Student: Which surface does this 90-residue minibinder cover on YhcF, a GntR-family DNA-binding transcriptional regulator from Bacteroidota?

The target sequence: MEFNNTHSIYLQIAEYVCDQIQLKQWLPGEKVLSVRELAVKLEVNPNTVMRSYEYLQSQQIIYTKRGLGYFVAEDAVQRVTEARKEHFLQEELPQFFRKIYLLNIELDELKDRFDTFKSNM

The starting binder: SMLYFHQMLASYLADAPADEQNEAIDLGLEYQRTGTEAALDRLEARVREVLRDNGNPQADEIARRVRAVAERALREQRAEQARRRFGLGR

Computed backbone of the complex, before any changes:
């Protein structure tokens, strides 16, 4: 994983974890890599991973069991997906709508293009 | 949701230096933990300052939005916690 050194590394690690959860690479109830193991994997300072895990725990994406490590919360996929959907609809979609409005692109054309896109997934 | 709020905050600060991003996120986490007007005031003020210092012409508008979204997100989180505690939101 490559990091943007001008951006917060612990937030980038948190996004990496959210990606693994949303892609179902890390499953609900599953034990995740320890702080040390993830730090080795991503080649980052363990303290930065610890801060990432504390952030994710504060957001109820992962939880700890004393003496057993960190685990993916049972509703983590839902929490990540809903937050990312809300972010897209509130922060990105209006800018997209402005562009297609100014370009006179109709929603029916977008539907057709999206249907084609889905068929190639 | 509080996760959406933190993602939105990070997005707006993406062009700021990492230490400034981290400080603002930490202020958001403090507001999430305490729910106090003082923590919210500090968050809004610091976001505005960071955006201004990094040349964002919409710093005031974004800072006000951050405040509004933070308040709404915390209200929603606390309502969810109340429903889970009493079984109303299951």

Tutor: It covers three stretches of the target: one near the N-terminus around H7 and L11, a middle one from R51 to I61, and a later one from D75 to E91. All the structures and outcomes here are computed predictions about that interface, not measurements.

Student: Binder Q7, in helix 1, only grazes target E15, A83, R84 and H87. Is Q7L harmful or helpful?

Tutor: Helpful, by prediction, so it enters the baseline, the design we build on. L7 packs against target A83, R84 and H87, though binder S1 loses its backbone hydrogen bond to target E86. Leucine probably suits the nonpolar parts of those side chains better than an amide does.

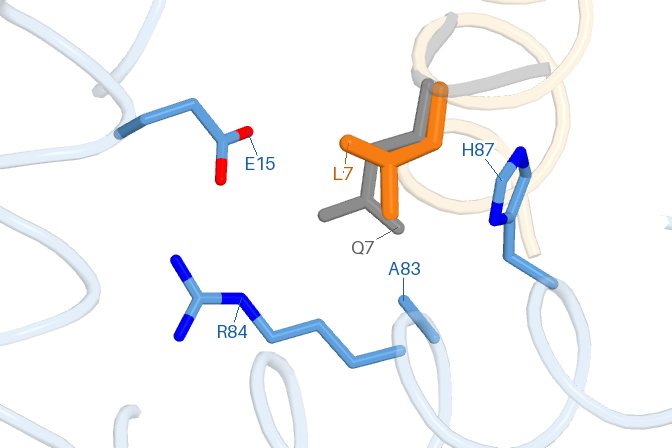
Q7L, with the old side chain gray, the new one orange, and target E15, A83, R84 and H87 blue. These views use one predicted model apiece and draw its polar contacts as dashes; the text counts only contacts that most of the models share.

Student: Binder H6 rests on target Y55 and Q59 and hydrogen-bonds to Q59. Does H6Y help or harm the complex?

Tutor: Neither; it is predicted to be roughly neutral, and H6 stays. Tyrosine keeps both packing contacts without the hydrogen bond, suggesting that either ring can serve.

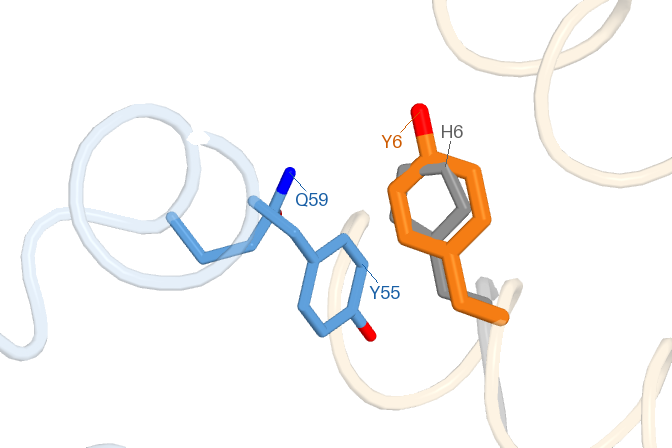
H6Y beside target Y55 and Q59.

Student: Binder L3 packs against target I61, V80 and A83, and its backbone bonds to Q59. How should L3D rank against the baseline?

Tutor: Far below it in the predictions, so L3 stays. The candidate has no reliable bound arrangement. Burying a carboxylate in this hydrophobic patch is probably too costly.

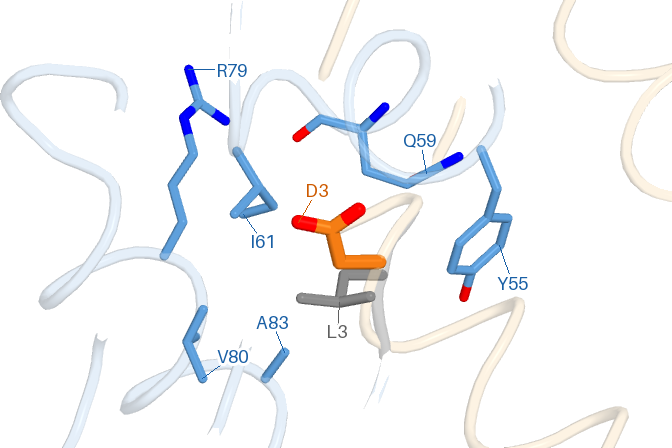
L3D overlaid on the earlier pose, near target Q59, I61, V80 and A83.

Student: Binder A14, in a loop, skims target T6 and H7. Binder N22, in helix 2, hydrogen-bonds to target S8 and lies against Y10. What do A14E and N22D do together?

Tutor: They tighten the modelled interaction, and both join the baseline. D22 keeps those contacts and adds packing and a salt bridge with target R51, while E14 makes a backbone hydrogen bond to target H7. Binder A18 replaces binder Q21 against H7. The new charge pair is a plausible cause, but neither mutation is tested alone.

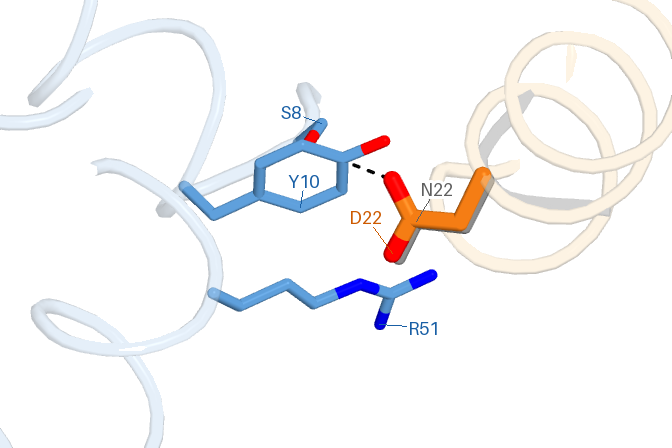
N22D with target S8, Y10 and R51.

Student: Binder R84, in helix 4, sits near the like charge of target R79. Is R84K predicted to be an improvement?

Tutor: No, roughly equal, so R84 remains. Lysine is also positive and still close to R79, so any repulsion presumably persists.

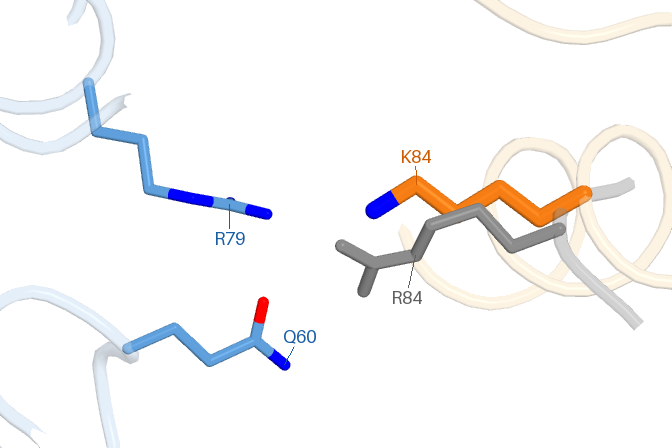
R84K near target Q60 and R79.

Student: Binder Y4, in helix 1, lies against target A83, E86, H87 and Q90 and hydrogen-bonds to E91. True or false: Y4N would boost predicted affinity.

Tutor: False; computed affinity falls sharply, and Y4 stays. Asparagine bonds to target Q90 and the H87 backbone, but not to E91. Binder M8 also loses its packing on E91, and binder S11 its bond to H87. The new polar contacts apparently cannot replace the ring's bulk and reach.

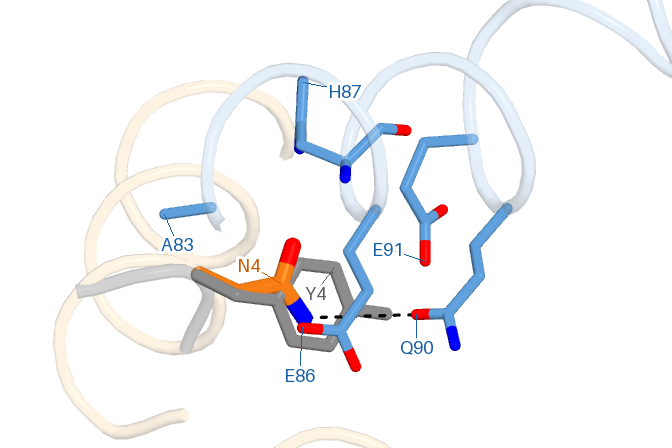
Y4N among target A83, E86, H87, Q90 and E91.

Student: Binder S1 brushes target A83 and E86, and binder I25, in helix 2, rests on target L11. Is S1V with I25L harmful or helpful?

Tutor: Very harmful, by prediction, so neither is kept. V1 has no stable target contact, while L25 still meets L11. The contacts don't explain so large a drop, and the blame cannot be divided.

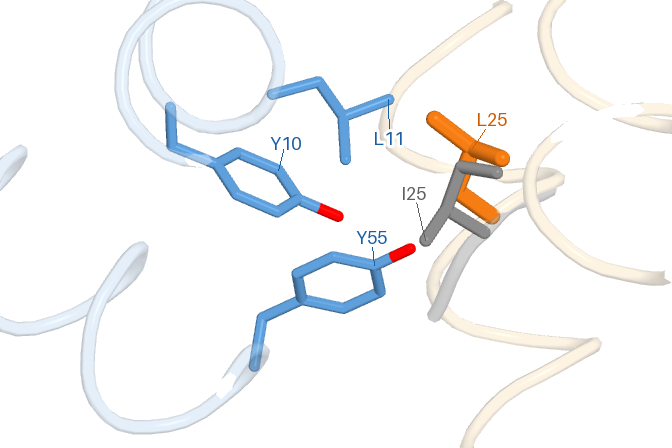
I25L beside target Y10, L11 and Y55.

Student: Binder D26, also in helix 2, forms a salt bridge with target R51. Does D26L help or harm the complex?

Tutor: It harms the predicted complex greatly, and D26 stays. The binder can no longer be placed with confidence, plausibly because leucine offers the arginine no countercharge.

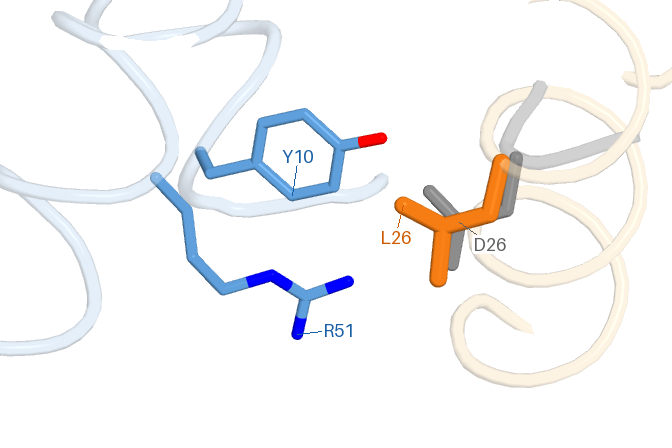
D26L with target Y10 and R51.

Student: Returning to binder I25 and its contact with target L11, where should I25M rank?

Tutor: Above the baseline in predicted binding, so it is carried forward. M25 still packs against L11. Binder Q21 now does too, giving up a bond to the backbone of target S8. Binder S1 regains its bond to target E86, while binder S11 loses its bond to target H87. Flexible methionine may let the helices settle more comfortably.

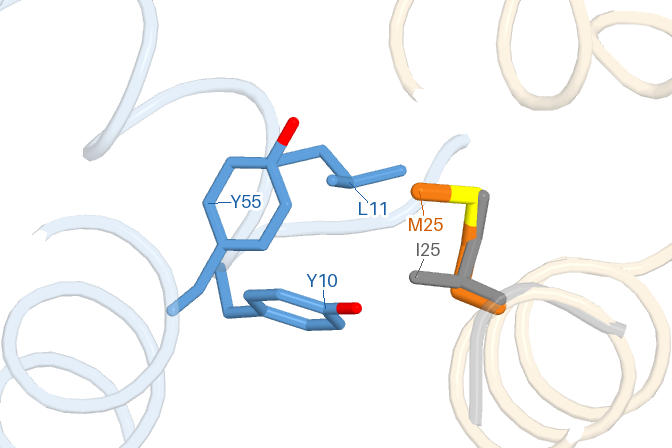
I25M beside target Y10, L11 and Y55.

Student: Binder Y12, in helix 1, hydrogen-bonds to target E91. What does Y12K do to the interaction?

Tutor: Nothing notable; the modelled interaction holds, and Y12 remains. Lysine makes a salt bridge with E91, so one polar partner seems about as good as the other.

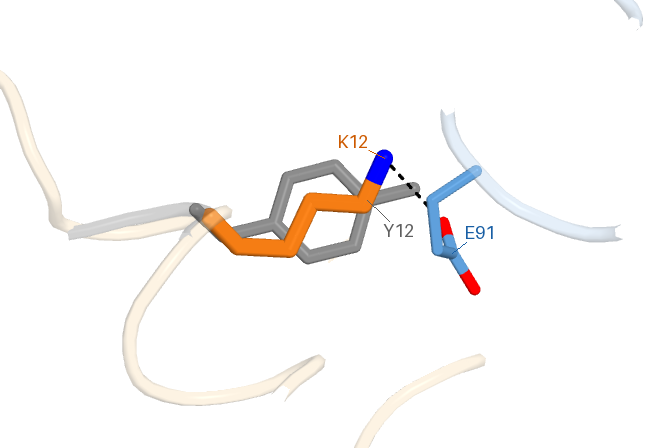
Y12K with target E91.

Student: Binder M2 grazes target Q59, and binder L3 now sits against target Q59, I61 and A83. Is M2F with L3Q a predicted improvement?

Tutor: No, a large step backward, and both are dropped. No dependable binding mode emerges. M2F may contribute, but alongside L3D the result suggests that this patch tolerates polar side chains poorly.

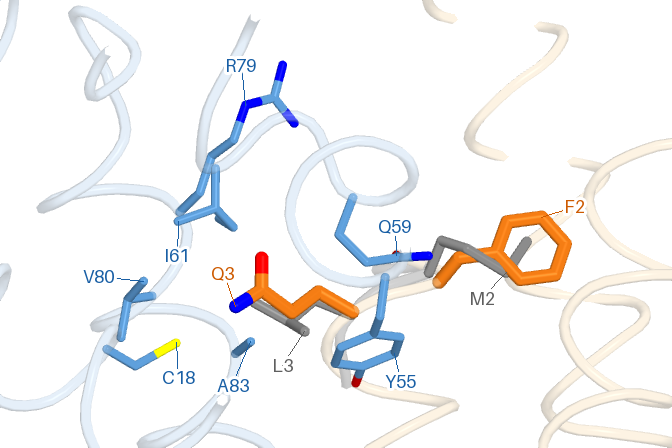
M2F and L3Q overlaid on the earlier pose, near target Y55, Q59, I61, V80 and A83.

Student: Binder A24, in helix 2, and G89, in the tail, make no lasting target contact. True or false: A24V with G89P would raise predicted affinity.

Tutor: False; it is expected to stay level, and the baseline stands. Neither new residue engages the target, which probably explains why so little changes.

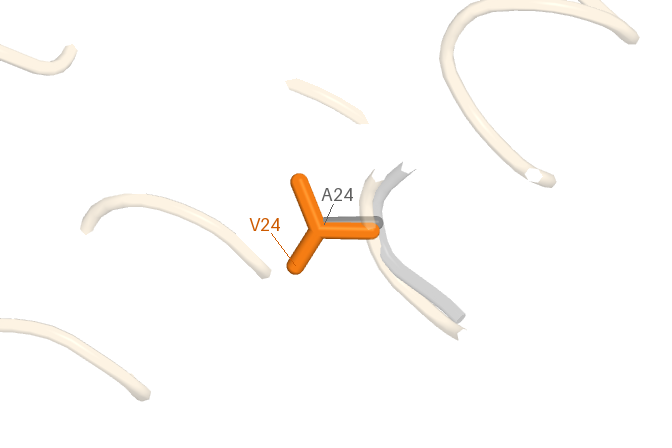
A24V, with no target residue close enough to draw.

Student: Binder E80, in helix 4, has only a glancing contact with target R79. Is E80F harmful or helpful?

Tutor: Neither, the prediction suggests, so E80 remains. Phenylalanine finds no steady partner on the target, and this edge of the interface seems to contribute little.

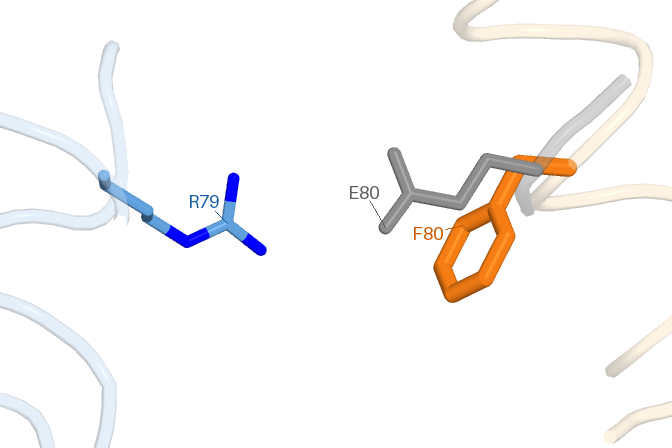
E80F near target R79.

Student: Binder A16, in a loop, has no steady target contact. Binder D22 bonds to target S8, packs against Y10 and R51, and pairs with R51's charge. Do A16S and D22Y help or harm the complex?

Tutor: They are predicted to harm it severely, and neither is kept. The candidate's placement becomes uncertain. Swapping a small, well-connected acid for a bulky ring is the likelier cause, though the pair doesn't isolate it.

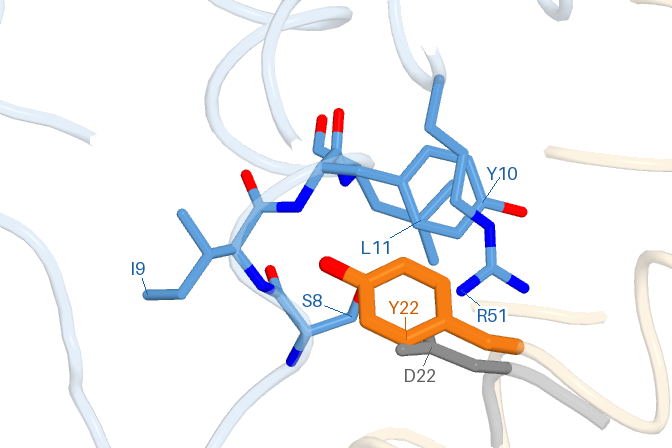
D22Y overlaid on the earlier pose, near target S8, Y10 and R51.

Student: Binder S11, in helix 1, lightly touches target H87. How should S11L rank against the baseline?

Tutor: Far below it, as computed, so S11 stays. The leucine does pack against H87, but binder L7 loses its packing on target A83, and binder Q21 on target L11. Despite a few gains elsewhere, the extra bulk may disturb the overall fit.

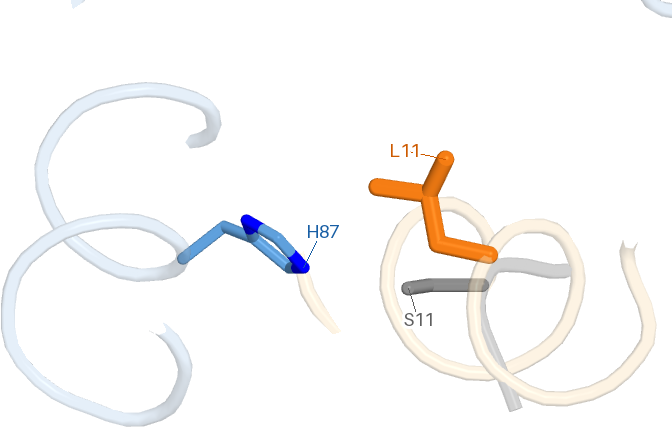
S11L beside target H87.

Student: Back to binder D26 and its salt bridge with target R51: what does D26E do?

Tutor: It loosens the predicted interaction, so D26 remains. Glutamate still bridges to R51, although binder S1 loses its bond to target E86. Charge alone seems insufficient, and the shorter aspartate may hold it in a better position.

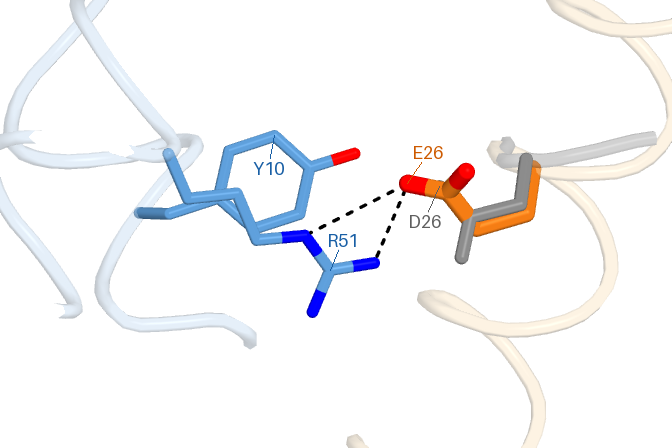
D26E with target Y10 and R51.

Student: Binder R65, in helix 4, forms a salt bridge with target E91. Is R65L predicted to improve on the baseline?

Tutor: No, a step backward, and R65 stays. Leucine makes no lasting target contact, and binder M8 stops packing on E91, though binder Y12 starts. Losing the charge pair is the likely cost.

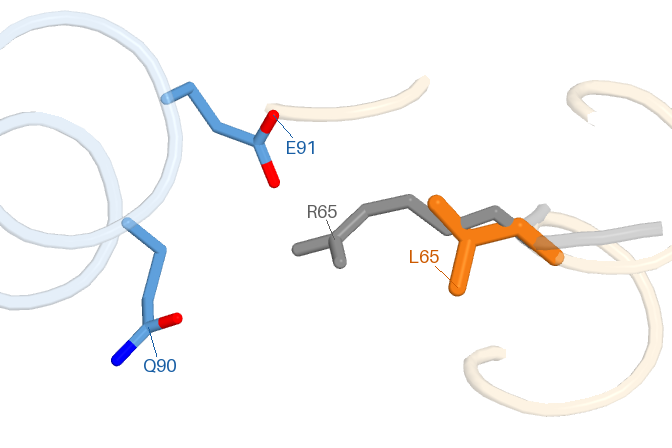
R65L near target Q90 and E91.

Student: Binder A18, in helix 2, rests against target H7. True or false: A18R would increase predicted affinity.

Tutor: False; modelled affinity goes down, so A18 stays. Arginine spreads across target T6, H7, S8 and I9, while binder Q21 trades its packing on target L11 for bonds to the target backbone. The contacts give no clear explanation, though confining a long, charged side chain may cost more than it gains.

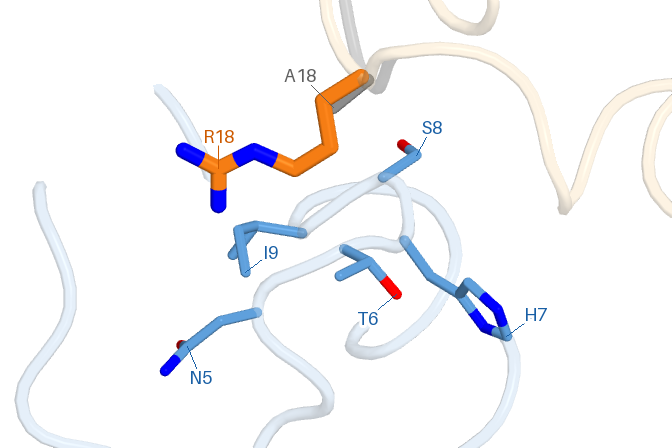
A18R along target T6, H7, S8 and I9.

Student: With M25 in the baseline, binder Y4 still lies against target A83, E86, H87 and Q90 and bonds to E91. Is Y4N harmful or helpful here?

Tutor: Very harmful again, by prediction, and Y4 stays. Asparagine packs against target A83 and E86 and bonds to the H87 backbone, but loses Q90 and E91. A large drop in both backgrounds strengthens the inference that tyrosine's size and reach matter.

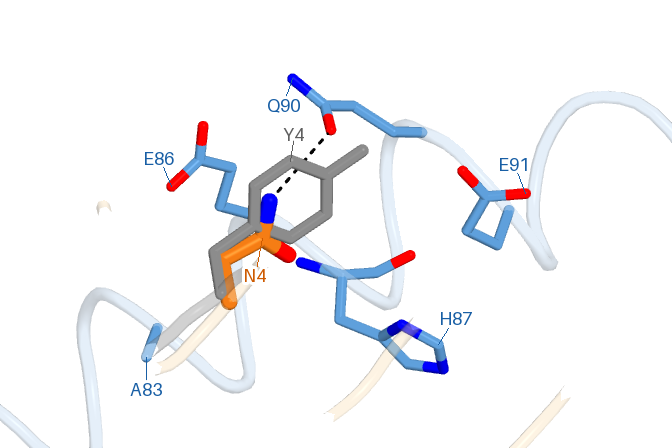
Y4N with target A83, E86, H87, Q90 and E91.

Student: Which design comes out best overall?

Tutor: The one carrying Q7L, A14E, N22D and I25M. It ranks far above the start in predicted binding, and its interface is confidently modelled.

Its sequence: SMLYFHLMLASYLEDAPADEQDEAMDLGLEYQRTGTEAALDRLEARVREVLRDNGNPQADEIARRVRAVAERALREQRAEQARRRFGLGR

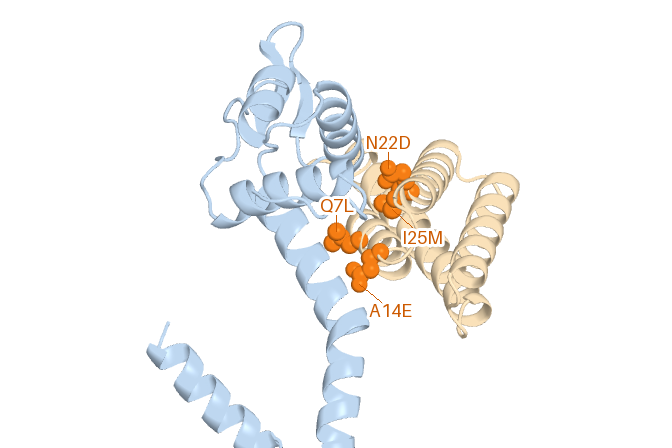
The final complex, with the target pale blue, the binder pale orange, and side chains that differ from the start as orange spheres.

Student: So what does this target want from a binder?

Tutor: On binder helix 1, the predictions favor leucine at 3 against target I61 and A83, tyrosine at 4 reaching from target A83 to E91, and leucine at 7 against target A83, R84 and H87. On helix 2, they favor methionine at 25 against target L11 and aspartates at 22 and 26 beside target R51, although the evidence for 22 comes only from paired mutations. On helix 4, they favor arginine at 65 to pair with target E91. There is more freedom at binder position 6, which accepts histidine or tyrosine, at 12, which accepts tyrosine or lysine, and apparently at 80 and 84.

The predictions argue against a polar residue at binder position 3, shrinking 4 to asparagine, removing the charge at 26 or 65, and lengthening the acid at 26. They also favor keeping 11 and 18 small, since the larger side chains tried there touch more of the target yet rank lower.